Researcher: A helical proline, with glutamates close by on either side, marks this site on ATP synthase subunit delta from Acidobacteriota.

The target sequence, possibly one domain of the protein, is: MSRRVARPYAVALFEVTQREGVPALREIEGHLAAVSELFRHAPELLRVFEVPSVAPAAKRELVNTIAGTLSLRPEAQRMLIALEHHIRMRYLDEVVAFFRELVDRKEGIVRGRVEVPSRPDGEQVAALERALAVALGVRIELDVKVREELLAGFIVRVGSRVFDGSLLAQVRRFAASAAGE

The starting antibody Fv is: VH: EVQLQESGPSLVKPSQTLSLTCSVTGDSITSNYWSWIRKFPGNKLEYMGYISYSGNTYYHPSLKSRISITRDTSKNQHYLQLSSVTTEDTATYYCANLVNYYWGEGTLVTVSA VL: DIVLTQSPATLSVTPGDSVSLSCRASQSVSKGLHWYQQKSHESPRLLIKYATTLQSGIPSRFSGSGSGTDFTLSINSVETEDFGMYFCQQAYESTLTFGGGTKLEIK

Computed backbone of the complex, before any changes:
């Protein structure tokens, strides 16, 4: 539900800013994420945007104050203004998450998760990322999640794809064959 | 006022892992992007990678096999680990926020037998 | 990787002179080019972002120009505190790269 409401805002922001290059997009994303973090630490500020009896001019002044205090890029400030105008500030966190996903796709990054019974070392994770990158033809970044209820083995999730230990052995053998020949 | 401070050993032996800590004050590492950059003798700067507010990482492709950037949000710290170092890894290491352009003071790490 | 070539490597001037430092990119970076100053034993200090935007707190004698592949940092009437290293950095691709630097030194 929240993704359906947030997506149009993230897409609109991406469409008007994407020609500036990935670092500029990351700057905009980082600025919006800072506002989301502010609302987590001071939820009363977010609630102001949800109260119907607070005048629109007062809500706009709060946006301008936040933008000044955090030195936001104009694009980030305009996004907050749009969310304030449509009474959708509560969706800011989802807008940031979807915008990040769009920027990741522009970088050619696909995010995944590896679920393991105990934390692996960084070289094991890096080796798996390299094997998946060769097999899938994209740059892979894996987040580790420890699942103590797993008795053995591991699960890798990349988008909607799920790889278990035996599938990962096949992926690794494929990647090693492509790289080592 | 955001401040970044690097800490860790100044001398590391070849083949060991270089480990550095960046301590951040005045901002939360669960917001923004936090990077590592190093400056070699001869003033060559190299971007190493970042960890984001969501915990996602990016690594320079040339370092991908040896680098790890992690964080501890309860300590407001992020960490650089660089494995299998050689004398060519001798450099001044900086942590930085390249969204708001904050840099740490830098710490010299010498790799020598 | 986008290679940034700075010239000259060293520039010797007298305080009061006006100077220009060059940065050339191996491919277009649009306006995604930053300029830093780094003095001995200090961390880099941002001067100009996105080719032309003066960072808050930086003296107006600094200015930037250019787009695409050719960029210039200009210092109008160099002051004694301006001597040091100057680096360009591209902020167009995710793999950020830096130029080799120009040393601005007293003649």
């Amino acid at each position: 539900m929240s993704r359906r409401v947030a997506r149009p805002y993230a897409v609109a922001l991406f469409e008007v800013t994407q020609r500036e290059g990935v670092p500029a997009l990351r700057e905009i994303e980082g600025h919006l994420a800072a506002v989301s973090e502010l609302f987590r630490h001071a939820p009363e500020l977010l609630r102001v945007f949800e109260v119907p009896s607070v005048a629109p001019a007062a809500k706009r002044e709060l946006v301008n104050t936040i933008a000044g205090t955090l030195s936001l890029r104009p694009e980030a400030q305009r996004m907050l203004i749009a969310l304030e105008h449509h009474i959708r500030m509560r969706y800011l966190d989802e807008v940031v998450a979807f915008f990040r996903e769009l920027v990741d796709r522009k970088e050619g990054i696909v995010r995944g998760r590896v679920e393991v019974p105990s934390r692996p070392d960084g070289e094991q994770v890096a080796a798996l990322e390299r094997a998946l990158a060769v097999a899938l033809g994209v740059r892979i970044e894996l987040d580790v999640k420890v699942r103590e209820e797993l008795l053995a083995g591991f699960i890798v999730r990349v988008g909607s794809r799920v790889f278990d230990g035996s599938l990962l052995a096949q992926v690794r053998r494929f990647a090693a064959s492509a790289a080592g020949e | 006022e955001v401040q970044l401070q690097e800490s860790g050993p100044s001398l590391v032996k070849p083949s060991q892992t270089l480990s550095l800590t960046c301590s951040v004050t005045g901002d939360s590492i669960t917001s923004n992007y936090w990077s590592w950059i190093r400056k070699f003798p001869g003033n060559k700067l190299e971007y190493m990678g970042y960890i984001s507010y969501s915990g996602n990482t990016y690594y320079h492709p040339s370092l991908k096999s040896r680098i790890s950037i992690t964080r501890d949000t309860s300590k407001n710290q992020h960490y650089l680990q660089l494995s299998s170092v050689t004398t060519e890894d001798t450099a001044t290491y900086y942590c930085a926020n390249l969204v708001n352009y904050y840099w740490g003071e830098g710490t010299l790490v010498t790799v020598s037998a | 990787d986008i290679v940034l070539t700075q010239s000259p490597a060293t520039l010797s001037v007298t305080p009061g002179d006006s100077v220009s430092l060059s940065c050339r990119a191996s491919q277009s970076v649009s306006k995604g080019l930053h300029w830093y100053q780094q003095k001995s034993h200090e961390s880099p200090r941002l001067l100009i972002k996105y080719a032309t935007t003066l960072q808050s707190g930086i003296p107006s004698r600094f200015s930037g120009s250019g787009s695409g592949t050719d960029f210039t940092l200009s210092i109008n009437s160099v002051e004694t505190e301006d001597f040091g290293m100057y680096f360009c950095q591209q902020a167009y691709e995710s793999t950020l790269t830096f130029g080799g630097g120009t040393k601005l030194e007293i003649k």

How do the two meet?

Modeller: The proline, Pro23, lies against CDR-L3, while the target's Glu27, Glu29, Glu37 and Glu107 accept hydrogen bonds from the antibody. All structures and outcomes here are computed predictions about the interface, not measurements. Numbering is sequential along each chain, and antibody residues are marked VH or VL. Each trial starts from the parent, the best design so far.

Researcher: The first trial is VL A91M, in CDR-L3, where the alanine touches the target's Pro23. What happens?

Modeller: It ranks higher and becomes the parent. The methionine also touches Pro23, while VH Asn100 loses its hydrogen bond to the target's His31. A longer nonpolar side chain may cover the proline ring better.

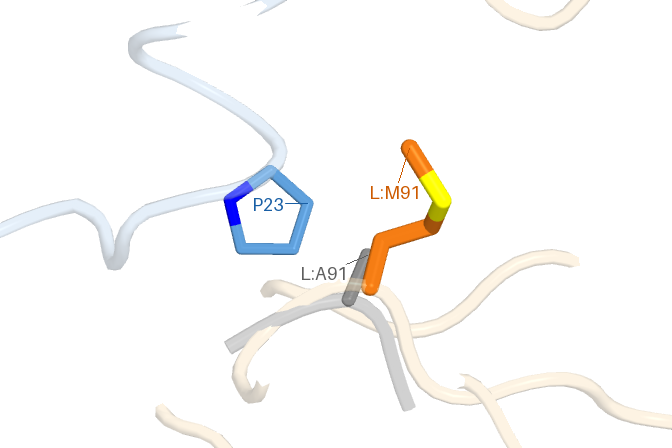
VL A91M beside target Pro23, with the old side chain in gray, the new one in orange and the target in blue. Only one of the repeated predictions is pictured each time, with dashes for its possible hydrogen bonds; the text goes by what most predictions agree on, which may be fewer bonds.

Researcher: In the same loop, VL Ser94 rests against the target's Glu107 and hydrogen-bonds to it. What does VL S94Y do?

Modeller: Predicted binding is greatly reduced. The tyrosine cannot be placed reliably, so its contacts are unknown. It still has a hydroxyl, but the ring probably holds it too far out to replace the serine's.

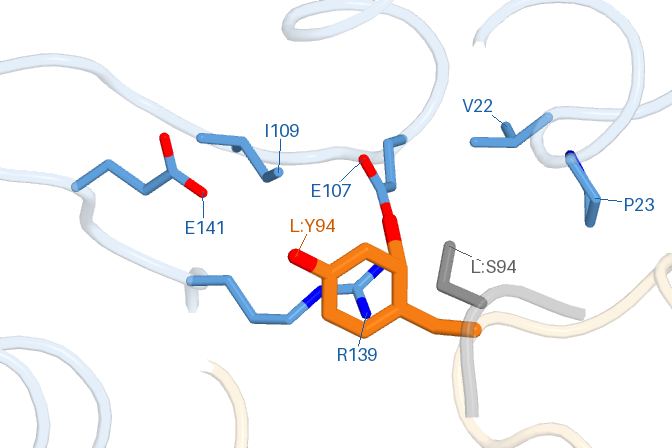
VL S94Y with target Val22, Pro23, Glu107, Ile109, Arg139 and Glu141.

Researcher: And VL S94D, putting a short acid in place of that serine at the target's Glu107?

Modeller: That scores far below the parent, with no dependable structure. Aspartate normally cannot donate a side-chain hydrogen bond, and its charge would be expected to repel the glutamate.

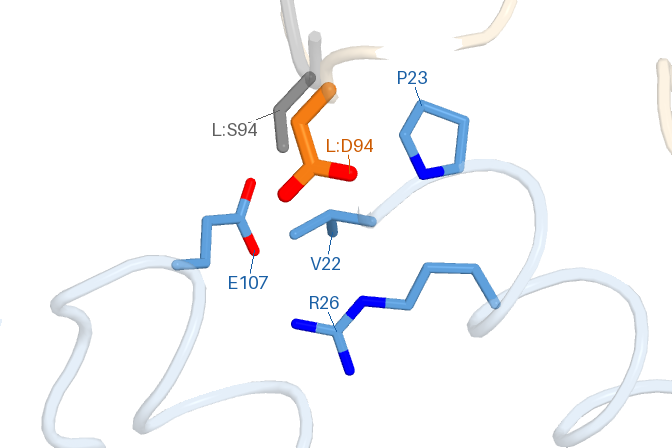
VL S94D laid onto the parent's pose, with target Val22, Pro23, Arg26 and Glu107.

Researcher: In CDR-H1, VH Ser31 lies against the target's Ala34 and Glu37. How does VH S31W fare?

Modeller: Predicted binding is essentially unchanged, so the serine stays. Tryptophan meets the same residues, and VH Val99 shifts its contact from the target's Glu27 to Gly30. The large ring seems to be accommodated without finding anything useful.

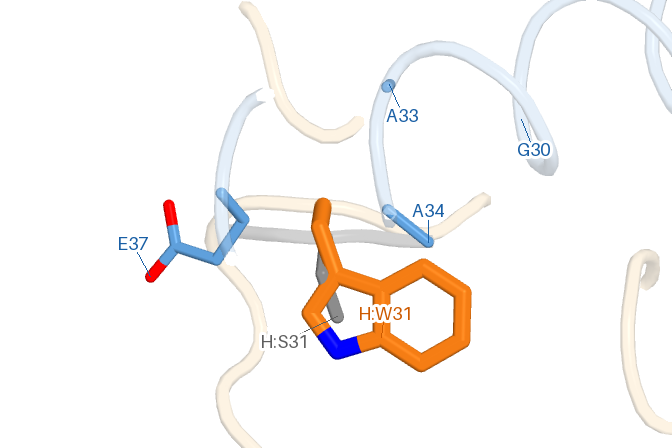
VH S31W with target Gly30, Ala33, Ala34 and Glu37.

Researcher: VL S94G takes away the side chain that bonds to the target's Glu107. What follows?

Modeller: The design ranks far worse, and its binding geometry is uncertain. Glycine adds neither bulk nor charge, which points to the missing hydroxyl, though a more flexible loop could also contribute.

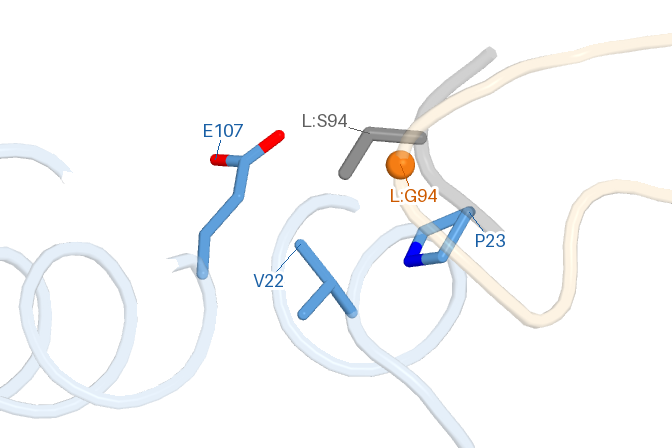
VL S94G overlaid on the parent's pose, with target Val22, Pro23 and Glu107.

Researcher: Its CDR-L3 neighbor, VL Glu93, only grazes the target's Pro23. What about VL E93W?

Modeller: It underperforms heavily in silico and yields no trustworthy pose. So faint an original contact doesn't explain the drop. Perhaps the bulky indole disturbs the loop.

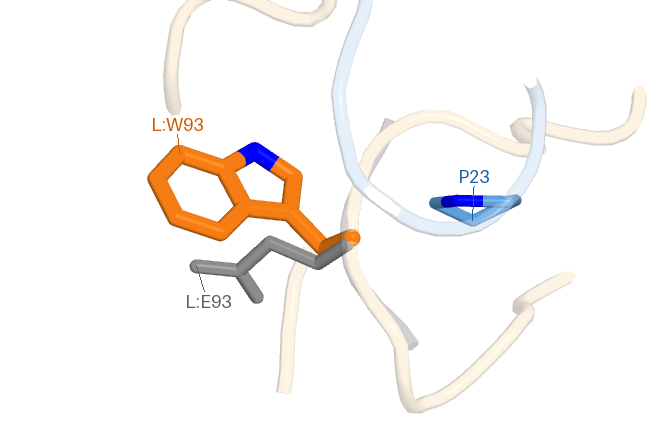
VL E93W laid onto the parent's pose, with target Pro23.

Researcher: VL S94H offers the target's Glu107 an imidazole in place of the serine hydroxyl. Where does that rank?

Modeller: Lower than the parent, though the fall is less severe than with tyrosine, aspartate or glycine. Its placement is unresolved too. Histidine can donate a hydrogen bond but is much larger than serine, so together these swaps suggest that the position needs a small donor.

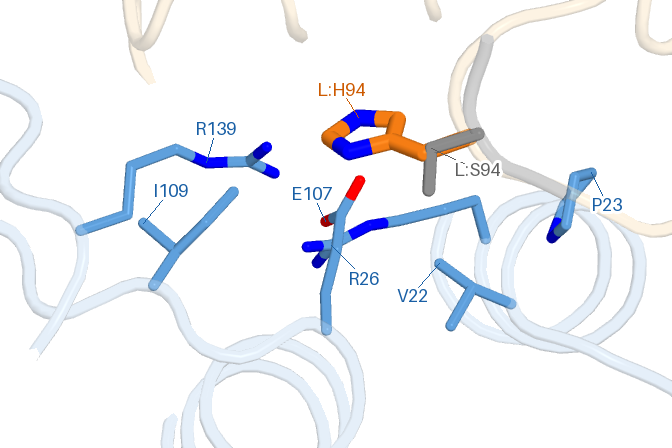
VL S94H superimposed on the parent's pose, with target Val22, Pro23, Arg26, Glu107, Ile109 and Arg139.

Researcher: In CDR-H3, VH Val99 sits against the target's Glu27. What is the result of VH V99E?

Modeller: Predicted binding is sharply reduced. No reliable arrangement emerges, but the swap would put a carboxylate next to Glu27. Repulsion and the cost of partly burying a charge are both plausible causes.

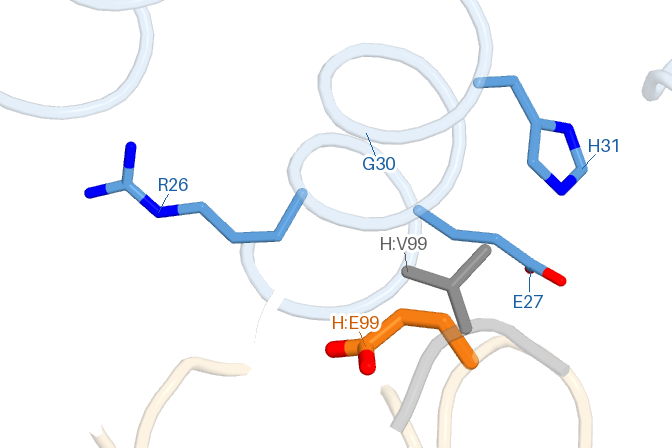
VH V99E laid onto the parent's pose, with target Arg26, Glu27, Gly30 and His31.

Researcher: VL Tyr50, in CDR-L2, touches the target's Ala24 and Glu27 and hydrogen-bonds to Glu27 and Arg73. How does VL Y50K compare?

Modeller: It ranks far below the parent, and the lysine's contacts can't be assigned. A tyrosine hydroxyl can both donate to glutamate and accept from arginine. Lysine might pair with Glu27, but it gives up the ring and probably repels Arg73.

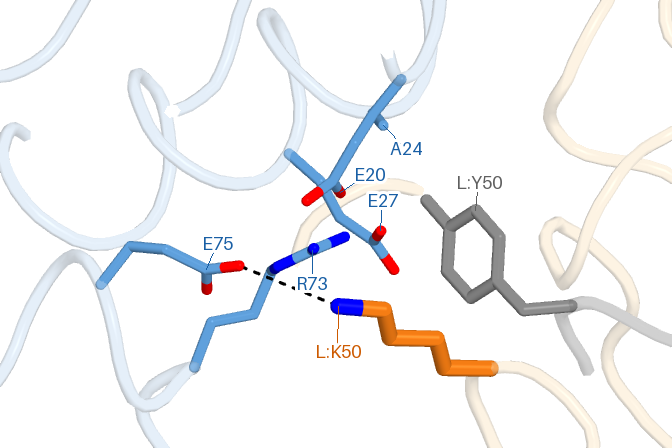
VL Y50K with target Glu20, Ala24, Glu27, Arg73 and Glu75.

Researcher: VL Leu96, in CDR-L3, also contacts the target's Pro23. What comes of VL L96V?

Modeller: A much worse ranking, without a credible pose. Valine is nonpolar like leucine but shorter, so it may fail to reach the proline.

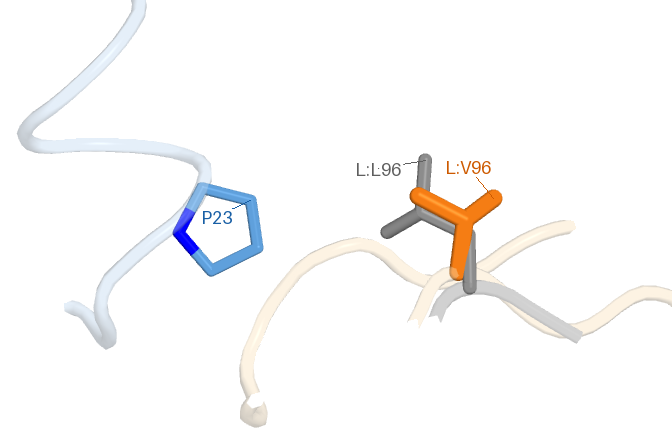
VL L96V overlaid on the parent's pose, with target Pro23.

Researcher: The next trial is VH Y33L + VL L96Q. The CDR-H1 tyrosine lies along the target's Arg26 and Gly30 and hydrogen-bonds to Glu29, while the VL leucine meets Pro23. How does the pair do?

Modeller: It underperforms the parent by a wide margin in silico, and neither new side chain can be located with confidence. One swap removes an aromatic ring and its hydroxyl, and the other brings a polar amide to the proline. Either or both could be responsible.

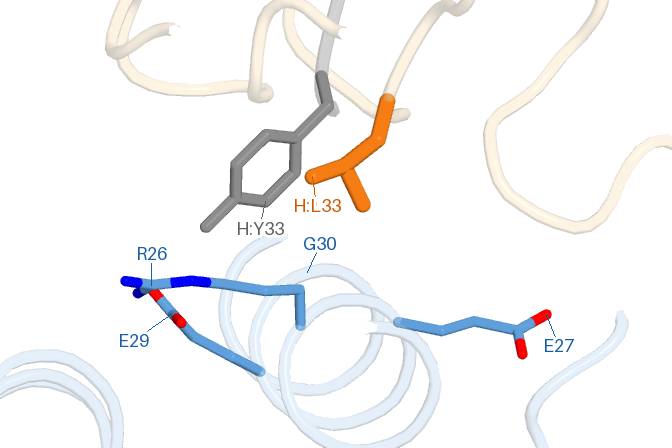
VH Y33L with target Arg26, Glu27, Glu29 and Gly30.

Researcher: In the parent, VH Tyr101 of CDR-H3 hydrogen-bonds to the target's Glu27. What does VH Y101H give?

Modeller: It ranks lower. The histidine makes only marginal contact with Glu27, probably because it is too short to bond where the tyrosine hydroxyl does.

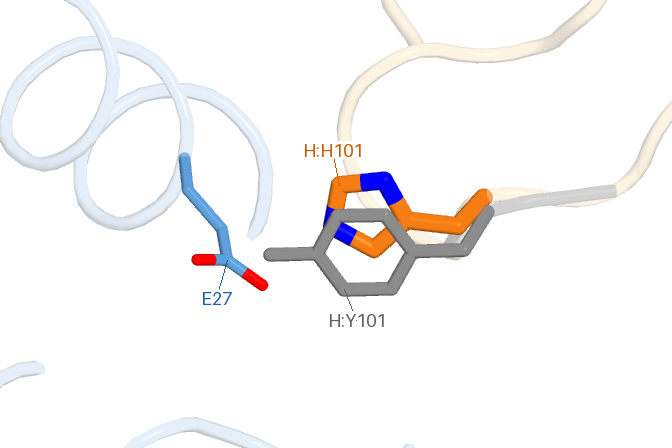
VH Y101H with target Glu27.

Researcher: VH V99F puts an aromatic ring where the valine touches the target's Glu27. How does it rank?

Modeller: Above the parent, so it is carried forward along with VL A91M. The phenylalanine spans the target's Pro23, Arg26 and Glu27. VH Tyr33 gains a hydrogen bond to the backbone of Arg26, while VH Ser31 loses touch with the target's Ala34. Unlike glutamate, a broad uncharged ring likely suits the proline and the hydrocarbon stems of the charged residues near it.

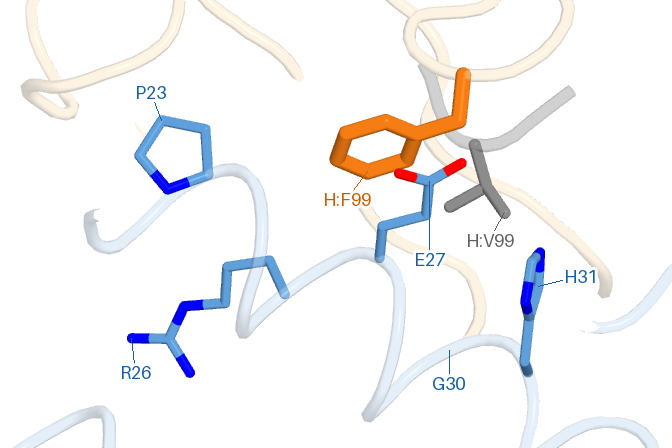
VH V99F with target Pro23, Arg26, Glu27, Gly30 and His31.

Researcher: What about VL E93T + VL L96F, where the glutamate just brushes the target's Pro23 and the leucine rests on it?

Modeller: Predicted binding is improved, and both swaps are kept. The threonine is still at the edge of contact with Pro23, and the phenylalanine lies against it. VL Met91 loses its contact with that proline, and VL Tyr92 loses its main-chain hydrogen bond with the target's Val22. Aromatic rings often stack well on proline, and a need for size at VL position 96 would fit the valine result, but neither swap appears alone, so the credit can't be divided.

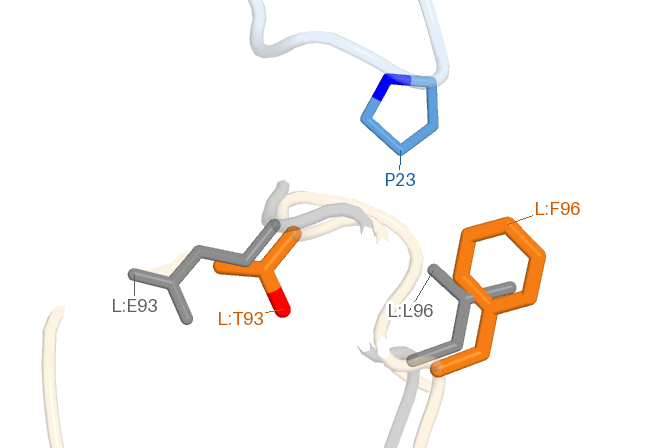
VL E93T + VL L96F with target Pro23.

Researcher: Which design is best overall?

Modeller: The one carrying VH V99F + VL A91M + VL E93T + VL L96F. It ranks far better than the start, although its predicted interface is only moderately confident.

Its sequence is: VH: EVQLQESGPSLVKPSQTLSLTCSVTGDSITSNYWSWIRKFPGNKLEYMGYISYSGNTYYHPSLKSRISITRDTSKNQHYLQLSSVTTEDTATYYCANLFNYYWGEGTLVTVSA VL: DIVLTQSPATLSVTPGDSVSLSCRASQSVSKGLHWYQQKSHESPRLLIKYATTLQSGIPSRFSGSGSGTDFTLSINSVETEDFGMYFCQQMYTSTFTFGGGTKLEIK

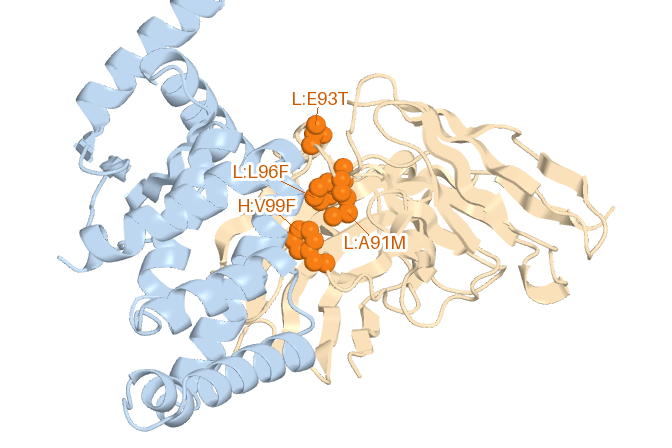
The whole final complex, with the target in pale blue, the binder in pale orange and the side chains that differ from the start as orange spheres.

Researcher: So what does this target want from a binder?

Modeller: The predictions favor sizeable nonpolar side chains around the target's Pro23: phenylalanine at VH position 99 and, less certainly, at VL position 96. VL Met91 helps when introduced, though it no longer touches the proline in the final model.

Around that patch, they favor hydroxyls of suitable reach: VL Ser94 for the target's Glu107, VL Tyr50 for its Glu27 and Arg73, and tyrosine over histidine at VH position 101. In the final model, VH Tyr33 also bonds to the target's Arg26 backbone, VH Tyr53 to its Glu29 and Arg100, and VH Thr30 to its Glu37, while framework VH Lys64 forms salt bridges with its Glu129 and Glu141. No trial isolates those contributions.

The predictions argue against acids facing the target's glutamates, lysine beside its Arg73, a shorter side chain at VL position 96 and tryptophan at VL position 93. Added bulk appears to pay where it covers the proline and the adjoining helix, whereas at VH position 31 it makes little difference.